Q: What chemical problem does this site pose?

A: The target is an S24 family peptidase from Hyphomicrobiales. The site is mostly strands, and it mixes greasy side chains (V16, F19, V35, F37, F107, I109) with charged ones (D39, R41, R106) and exposed backbone. A binder has to cover the greasy part without stranding polar groups, and also satisfy the charges and the strand backbone.

Q: What is the evidence?

A: It is all computed: nobody has made or tested any of these binders, and both the structures and the effects on binding are predictions.

Q: What are the two chains?

A: Numbering simply counts along each chain, so it does not follow an antibody scheme.

Target sequence: MPEWMLSRMGVRAPHVAAFPSQGDSMTPTINDGDVVFVDTRHRVPSPPGIYALADEFGGVIVKRLEVTSRPGEETITVRISSDNPRHLDRELTLEEITIVGRYIGRFTI

The binder is a nanobody, and its starting sequence is the first running best: QVQLVESGGGLVQAGGSLRLSCAASGRTLIDFLVGWFRQAPGKEREFVAAIVVSTDFTYYADSVKGRFTISRDNAKNTVYLQMNSLKPEDTAVYYCAAVEINEEYVGEYKFDYWGQGTQVTVSS

Modelled complex:
């Protein structure tokens, strides 16, 4: 068996990224300064839940995503919301957002 | 199910170095988040550093960045904390802690397994 095949079968590829959360947009679910873990293999906004997104300034933000278009529609639309109700929701197309990974937990420092 | 044993603590002069070890038994740490914490007398326990063992992602408290390095040796099932440029303020009991990471959606991770601690004393 080729060495690359054994590596993929017997060794889990690196896929968990960690980064500090900044700000209060996901409070109380994720607080300022928490370390957030994401599964970087999961880059589609399904199921509904919390995801890390690349922002337009080269940073990473965390938002709740839910697909709002119907199955089979040519254009996929996604609601982007914050768990802190002081932050406004947005609706964008899937092509307008860059998903870095699916939230799988946090660690509070 | 997992037992953690710290070693490598001791007395050291300011500016010196120590390496702490956290040896695990019972289960391999590969799927765990492992962290170092410290507690000085009369103070609350504070976070020092953590490593996602499977991916080698590391994270540090601001107070130790650039001075401390967390690492792992999977063959020995051991996580290390290399402490350089030690200061009297680093004096504390250092604890190793671990929690299994679940790749399905989860909430807050809390460390389930704790070692007994190793004393680090930095004299001026």
């Amino acid at each position: 068996m080729p060495e690359w095949m054994l590596s993929r079968m017997g060794v889990r590829a690196p896929h968990v990224a960690a980064f500090p959360s900044q700000g209060d947009s996901m409070t109380p679910t994720i607080n300022d300064g928490d370390v957030v873990f994401v599964d970087t293999r999961h880059r589609v906004p399904s199921p509904p839940g919390i995801y890390a997104l690349a922002d337009e300034f080269g940073g990473v933000i965390v938002k709740r995503l839910e697909v709002t278009s119907r199955p089979g529609e040519e254009t996929i639309t996604v609601r982007i919301s914050s768990d802190n109700p002081r932050h406004l929701d947005r609706e964008l197309t899937l092509e307008e957002i860059t998903i870095v990974g699916r939230y799988i937990g946090r660690f509070t420092i | 199910q997992v037992q953690l044993v710290e070693s490598g603590g001791g007395l050291v002069q300011a500016g010196g170095s120590l390496r702490l070890s956290c040896a695990a038994s019972g289960r391999t740490l590969i799927d765990f988040l492992v962290g170092w914490f410290r507690q000085a007398p009369g103070k609350e326990r504070e976070f020092v550093a953590a490593i996602v063992v499977s991916t080698d992602f590391t994270y540090y408290a601001d107070s130790v960045k650039g001075r401390f390095t967390i690492s792992r040796d999977n063959a020995k099932n051991t996580v290390y904390l290399q402490m350089n440029s030690l200061k009297p303020e680093d004096t504390a009991v250092y604890y190793c802690a671990a929690v299994e990471i679940n790749e399905e959606y989860v909430g807050e991770y809390k460390f389930d397994y704790w070692g007994q601690g190793t004393q680090v004393t930095v004299s001026s």

## E103->Y

Q: Is the E103->Y mutant a predicted gain or a loss for binding?

A: Seemingly neither; the model calls it a wash, and the starting design stays the running best. In CDR3, the binder's E103 pairs its charge with the target's R41 and hydrogen-bonds to H15. Y103 gives up both and lies against H15, V16 and D39 instead. Perhaps the new aromatic contact roughly repays the lost charge pairing.

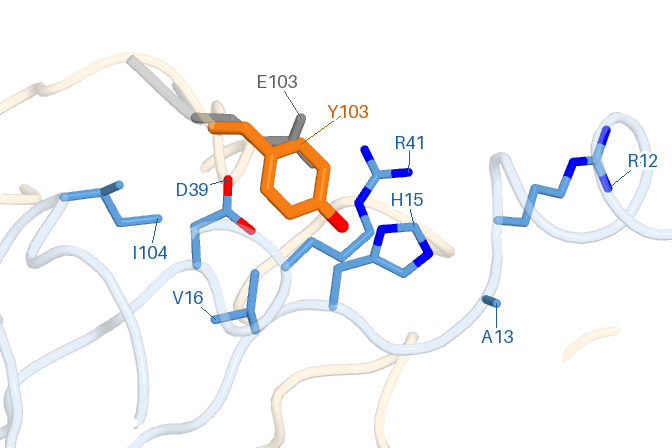
Close-up of E103->Y, with the old side chain in gray, the new one in orange and target residues including H15, V16, D39 and R41 in blue. Each close-up shows one of several predicted models, with close polar atoms joined by dashes; some don't hold up in repeat predictions, and the text doesn't count them.

## E103->P

Q: Is predicted binding lost with E103->P?

A: No, it's preserved, at about the same level; the running best is unchanged. The same CDR3 residue now becomes a small, uncharged proline. The salt bridge to the target's R41 and the hydrogen bond to H15 disappear, leaving only faint contact with H15, V16, D39 and I104. The likely inference is that the E103 charge pairing adds little in this design.

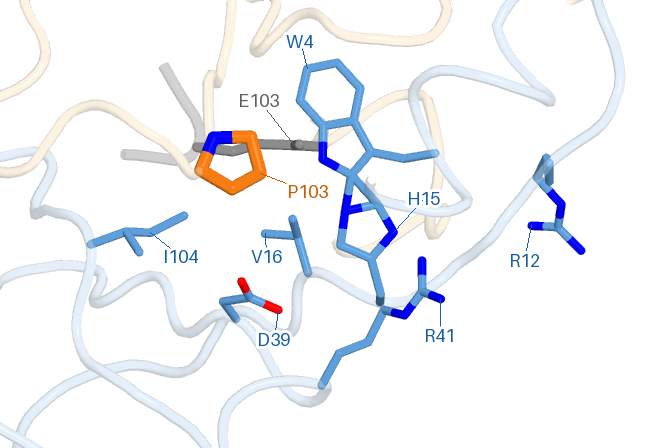
Close-up of E103->P, with target residues including H15, V16, D39, R41 and I104.

## L33->N with F57->L

Q: Is binding to the target predicted to be worse or better with L33->N and F57->L together?

A: Worse, so neither substitution is carried forward. In the running best, L33 of CDR1 rests on the target's F37, while F57 of CDR2 only grazes A18. The mutant's placement is too uncertain to give new contacts. A polar asparagine is a poor match for F37, which may contribute, but the pair cannot be split into separate effects.

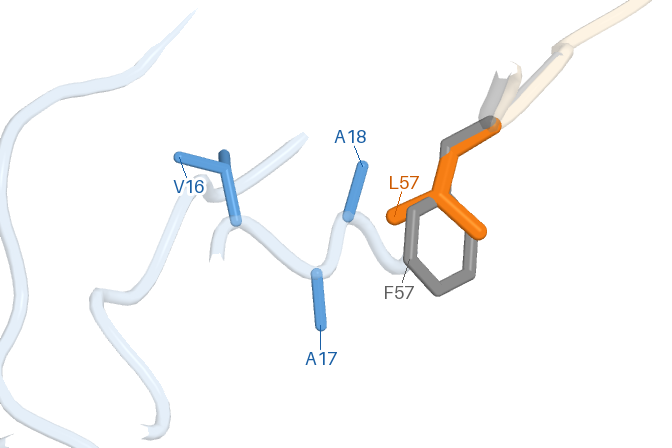
Close-up of F57->L, the variant laid onto the earlier design's pose, with target residues V16, A17 and A18.

## F57->W

Q: Tighter or looser predicted binding after F57->W?

A: Tighter, and this mutant becomes the running best. In CDR2, F57 only grazes the target's A18, whereas W57 settles against both A18 and F19. The larger aromatic surface probably suits this greasy patch. Some CDR3 contacts shift as well, including the loss of the hydrogen bond from the Y109 side chain to the backbone of I104.

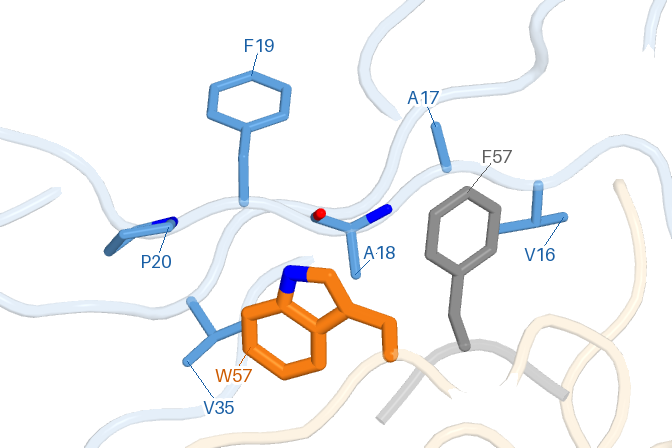
Close-up of F57->W, with target residues including A17, A18, F19 and V35.

## S54->N

Q: Would S54->N be a predicted gain or a loss for binding?

A: Seemingly neither, and the running best keeps S54. This CDR2 serine has only slight contact with the target's P14, and N54 has only slight contact with R12. One small polar side chain replaces another at the edge of the interface, so a flat result is unsurprising.

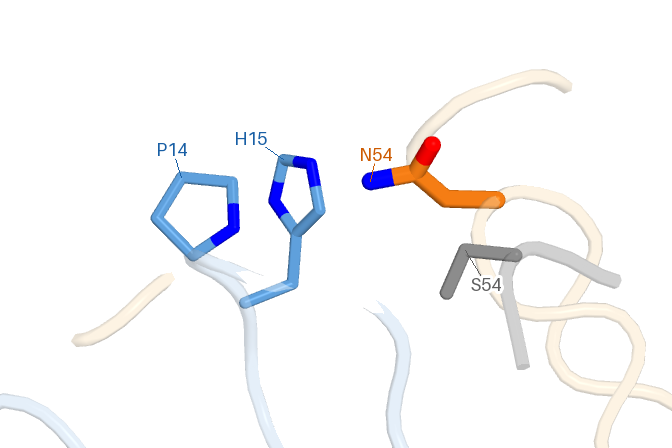
Close-up of S54->N, with target residues P14 and H15.

## T55->N with Y109->D

Q: Is predicted binding lost with T55->N and Y109->D together?

A: Yes, binding declines by a large margin, and the running best stands. T55 in CDR2 barely meets the target's V16. Y109 in CDR3 does much more, lying against F37 and G105 and sharing a backbone-to-backbone hydrogen bond with R106. No reliable pose shows what replaces these contacts. Putting a charge beside greasy F37 is a plausible cause, though the two substitutions are not tested apart.

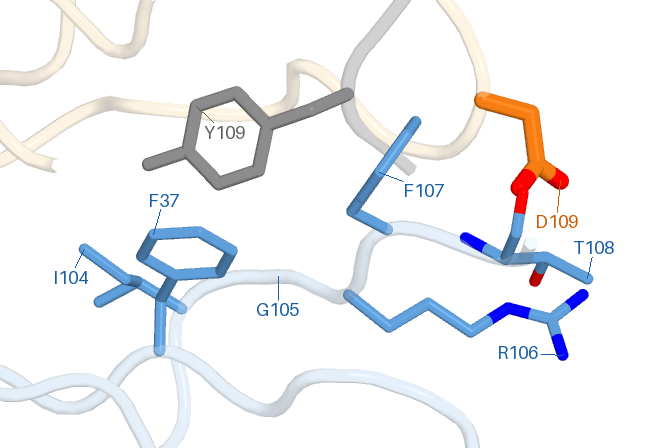
Close-up of Y109->D, the variant laid onto the earlier design's pose, with target residues including F37, G105, R106 and F107.

## N102->R with V106->D

Q: Is binding to the target predicted to be worse or better with N102->R and V106->D together?

A: Better, and both CDR3 substitutions enter the running best. R102 touches the target's I104 only lightly, much as N102 does. V106 has a backbone-to-backbone hydrogen bond with I104; D106 loses it and sits against Y103. Elsewhere, T55 regains its side-chain hydrogen bond to the backbone of V16, and E108 rests on R106. These mixed changes do not clearly explain the gain or say which substitution earns it.

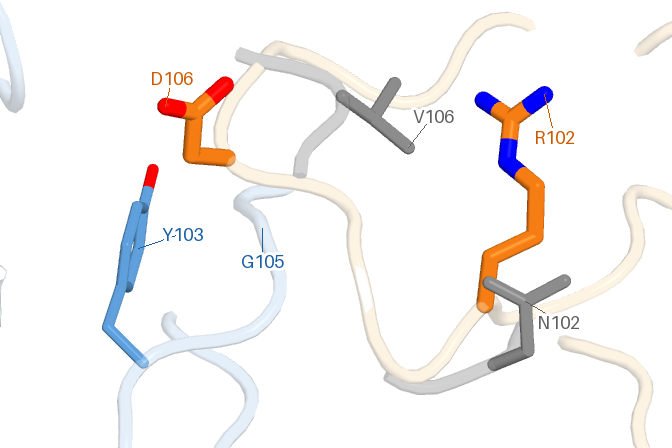
Close-up of V106->D and N102->R, the old binder laid onto the new pose, with target residues Y103 and G105.

## W57->I with Y109->M

Q: Tighter or looser predicted binding after W57->I and Y109->M together?

A: Looser, by a wide margin; the running best keeps W57 and Y109. W57 covers the target's A17 and A18 and hydrogen-bonds to the backbone of V16. Y109 touches F37, I104, G105 and R106, and its side chain hydrogen-bonds to the backbone of I104. Neither replacement side chain can form such a hydrogen bond, which may matter. The mutant's own contacts cannot be read with confidence, and the blame cannot be divided.

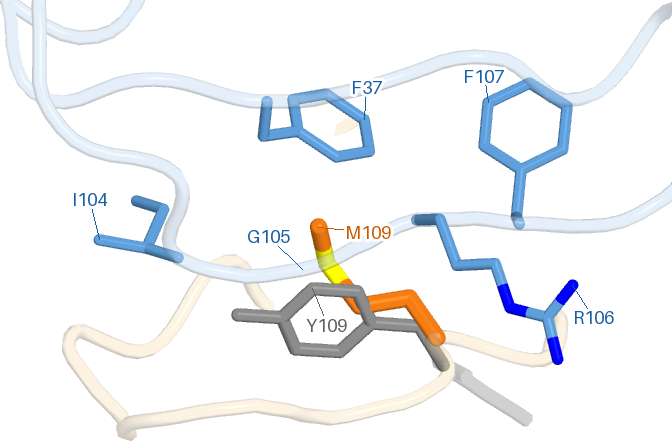
Close-up of Y109->M, with target residues F37, I104, G105, R106 and F107.

## T55->I with E103->Q

Q: Are T55->I and E103->Q together a predicted gain or a loss for binding?

A: Seemingly a gain, and both are carried forward. In CDR2, T55 touches the target's P14 and V16 and hydrogen-bonds to the V16 backbone; I55 trades this for contact with A17. In CDR3, E103 pairs with R41 but also sits near D39, a like charge. Q103 keeps a hydrogen bond to R41 and rests on D39. Relief of that repulsion may help, but the pair shares the credit.

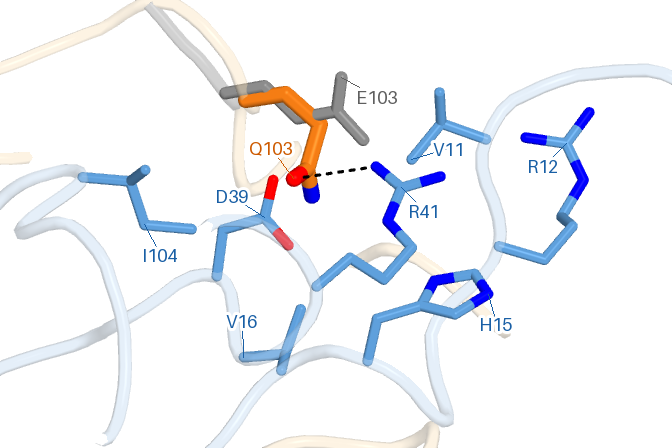
Close-up of E103->Q, with target residues including H15, V16, D39 and R41.

## D106->V

Q: Is predicted binding lost with D106->V?

A: Yes, binding declines severely, and D106 stays in the running best. V106 regains the backbone-to-backbone hydrogen bond with the target's I104 but loses the contact D106 makes with Y103. As this is a single substitution, the model evidently prefers aspartate to valine here. An acidic, polar side chain may suit the spot, though the contacts do not show why the effect is so large.

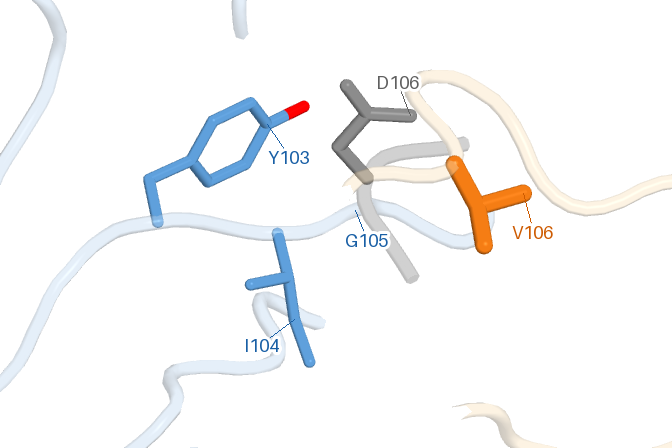
Close-up of D106->V, with target residues Y103, I104 and G105.

## R102->Y with D106->Y

Q: Is binding to the target predicted to be worse or better with R102->Y and D106->Y together?

A: Far worse, so the running best is unchanged. Y102 brushes the target's I104 just as R102 does. Y106 gains a good deal on paper, touching the target's R102, Y103 and I104 and hydrogen-bonding to that R102. More contact does not mean better predicted binding. Loss of the acidic group at 106 may again matter, but two substitutions change at once.

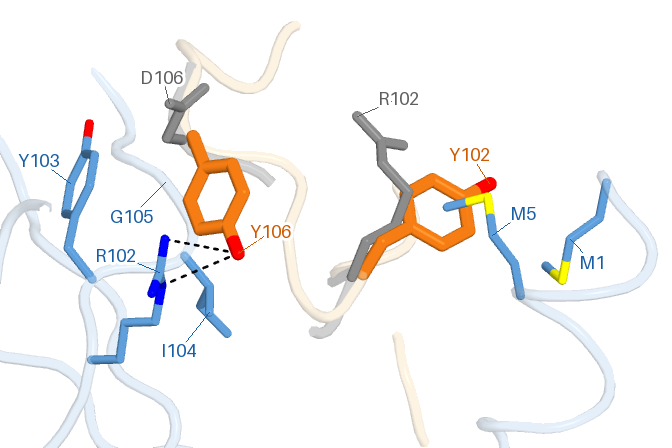
Close-up of D106->Y and R102->Y, with target residues including R102, Y103, I104 and G105.

## D106->S with G107->A

Q: Tighter or looser predicted binding after D106->S and G107->A together?

A: Much looser; neither enters the running best. S106 only grazes the target's Y103, where D106 has firmer contact. A107 keeps the backbone-to-backbone hydrogen bond that G107 makes with R106. Serine is polar but uncharged, so polarity alone may not replace aspartate, although the added methyl at 107 could also be at fault.

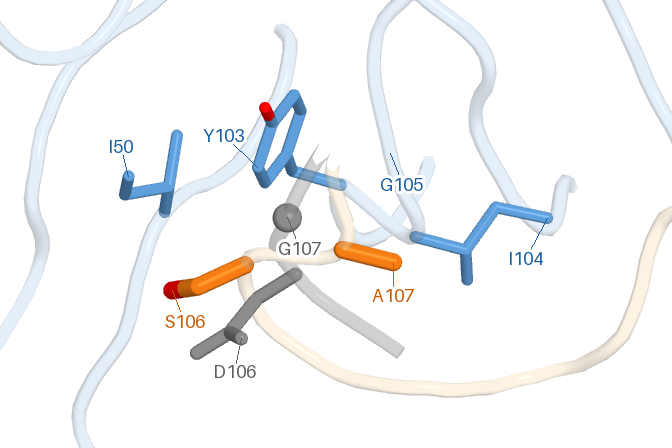
Close-up of G107->A and D106->S, with target residues I50, Y103, I104 and G105.

## Q103->L with D106->V

Q: Are Q103->L and D106->V together a predicted gain or a loss for binding?

A: Seemingly a loss, and the running best holds. L103 still lies against the target's D39 but cannot keep the hydrogen bond Q103 makes to R41. V106 still touches Y103. A greasy leucine beside charged D39 and R41 looks a poor match, yet D106->V is already predicted to hurt on its own, so leucine's share is unclear.

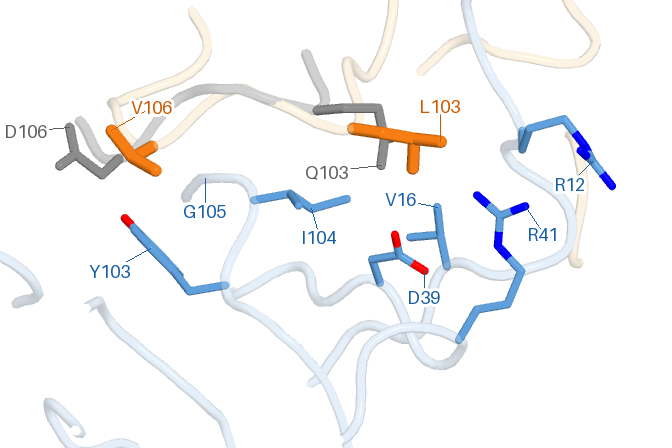
Close-up of Q103->L and D106->V, with target residues including D39, R41, Y103 and I104.

## S54->Y

Q: Is predicted binding lost with S54->Y?

A: Yes, binding declines, and S54 remains. The serine barely meets the target's A13, while Y54 spreads over R12, P14 and H15. The extra contact does not pay. A bulky side chain may crowd this edge, but the contacts alone do not prove it.

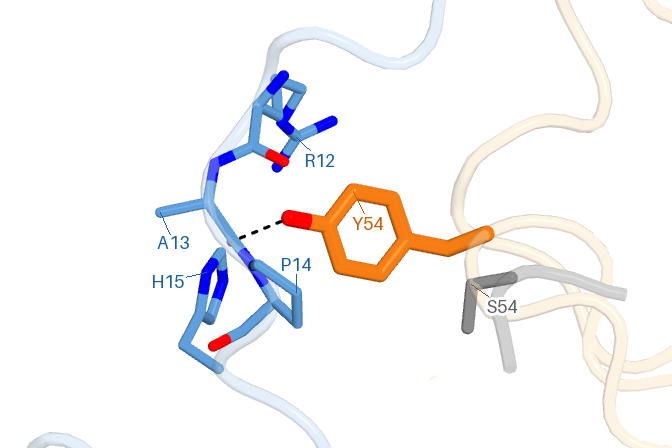
Close-up of S54->Y, with target residues R12, A13, P14 and H15.

## D31->A

Q: Is binding to the target predicted to be worse or better with D31->A?

A: Neither; it is about unchanged, and the running best keeps D31. This CDR1 aspartate forms a salt bridge with the target's R12 and hydrogen-bonds to the backbone of A13. A31 has no lasting contact with the target. The salt bridge seems to add little net benefit, perhaps because both charges are also comfortable in water.

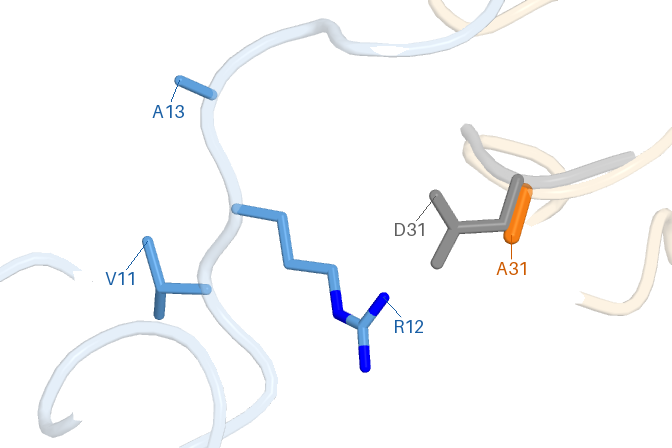
Close-up of D31->A, with target residues V11, R12 and A13.

## Y59->I

Q: Tighter or looser predicted binding after Y59->I?

A: Tighter, and I59 joins the running best. In CDR2, Y59 touches the target's V35 and I109, while I59 keeps only I109. Contact count therefore does not explain the gain. A fully nonpolar side chain may simply suit greasy I109 better than one carrying a hydroxyl.

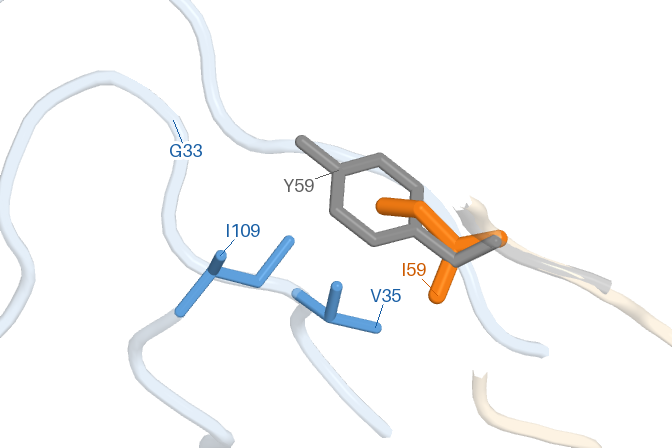
Close-up of Y59->I, with target residues G33, V35 and I109.

## S54->W with G107->D

Q: Are S54->W and G107->D together a predicted gain or a loss for binding?

A: Seemingly a heavy loss, so the running best stands. W54 reaches the target's R12 and F37 and hydrogen-bonds to the backbone of G10. D107 adds a salt bridge with R106. Meanwhile L33 loses F37, I55 loses A17 and W57 loses A18. The new bulk may disturb the greasy contacts nearby, though the two effects cannot be separated.

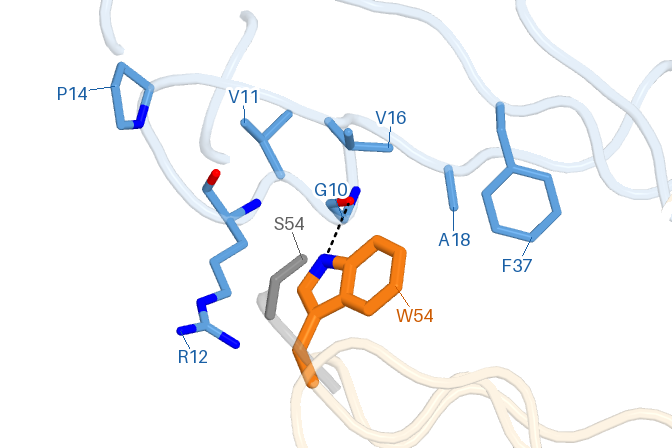
Close-up of S54->W, with target residues including G10, R12, P14 and F37.

## The final design

Q: Which design is best overall?

A: It is the Y59->I mutant, which also carries F57->W, N102->R, V106->D, T55->I and E103->Q. Its binding is predicted to be far better than the starting design's.

Final sequence: QVQLVESGGGLVQAGGSLRLSCAASGRTLIDFLVGWFRQAPGKEREFVAAIVVSIDWTIYADSVKGRFTISRDNAKNTVYLQMNSLKPEDTAVYYCAAVEIRQEYDGEYKFDYWGQGTQVTVSS

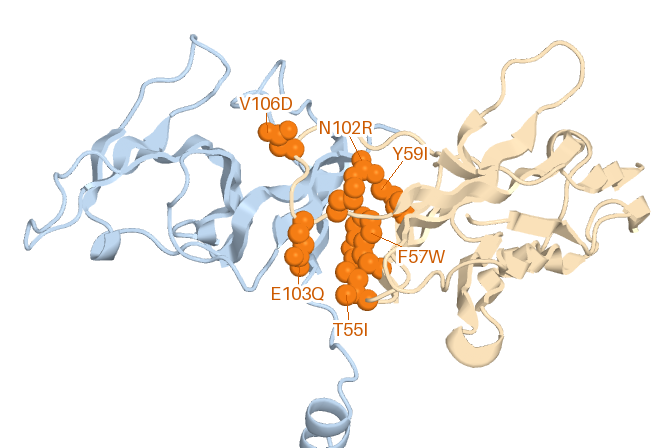
The whole final complex, with the target in pale blue, the binder in pale orange and the side chains that differ from the start as orange spheres.

## What this target wants

Q: Which binder positions carry the interface, and what does each need?

A: The predictions favor a greasy face on the binder. L33, F47, V52 and F111 cover the target's F37, F107 and I109, and CDR2 extends that cover. At 57, tryptophan beats phenylalanine in a direct comparison. At 59, isoleucine beats tyrosine. Isoleucine at 55 looks favorable, but it is tested only alongside E103->Q.

In CDR3, Y109 combines aromatic contact with hydrogen bonds to the strand backbone, and both mutants that replace it fall far behind, each with a second substitution. Aspartate at 106 is strongly preferred to valine in the later background. E108 pairs with the target's R106, though no mutant tests it. Glycine at 107 is the cautious choice, since its replacements appear only in losing pairs.

Q: What is best avoided?

A: The predictions disfavor bulk at 54, where asparagine is tolerated, tyrosine hurts, and tryptophan fails in a pair. They give little reason to chase charge pairing at the rim: removing D31, or replacing E103 in the starting design, changes almost nothing. Above all, they warn against counting contacts, because several mutants touch more of the target and are still predicted to bind worse.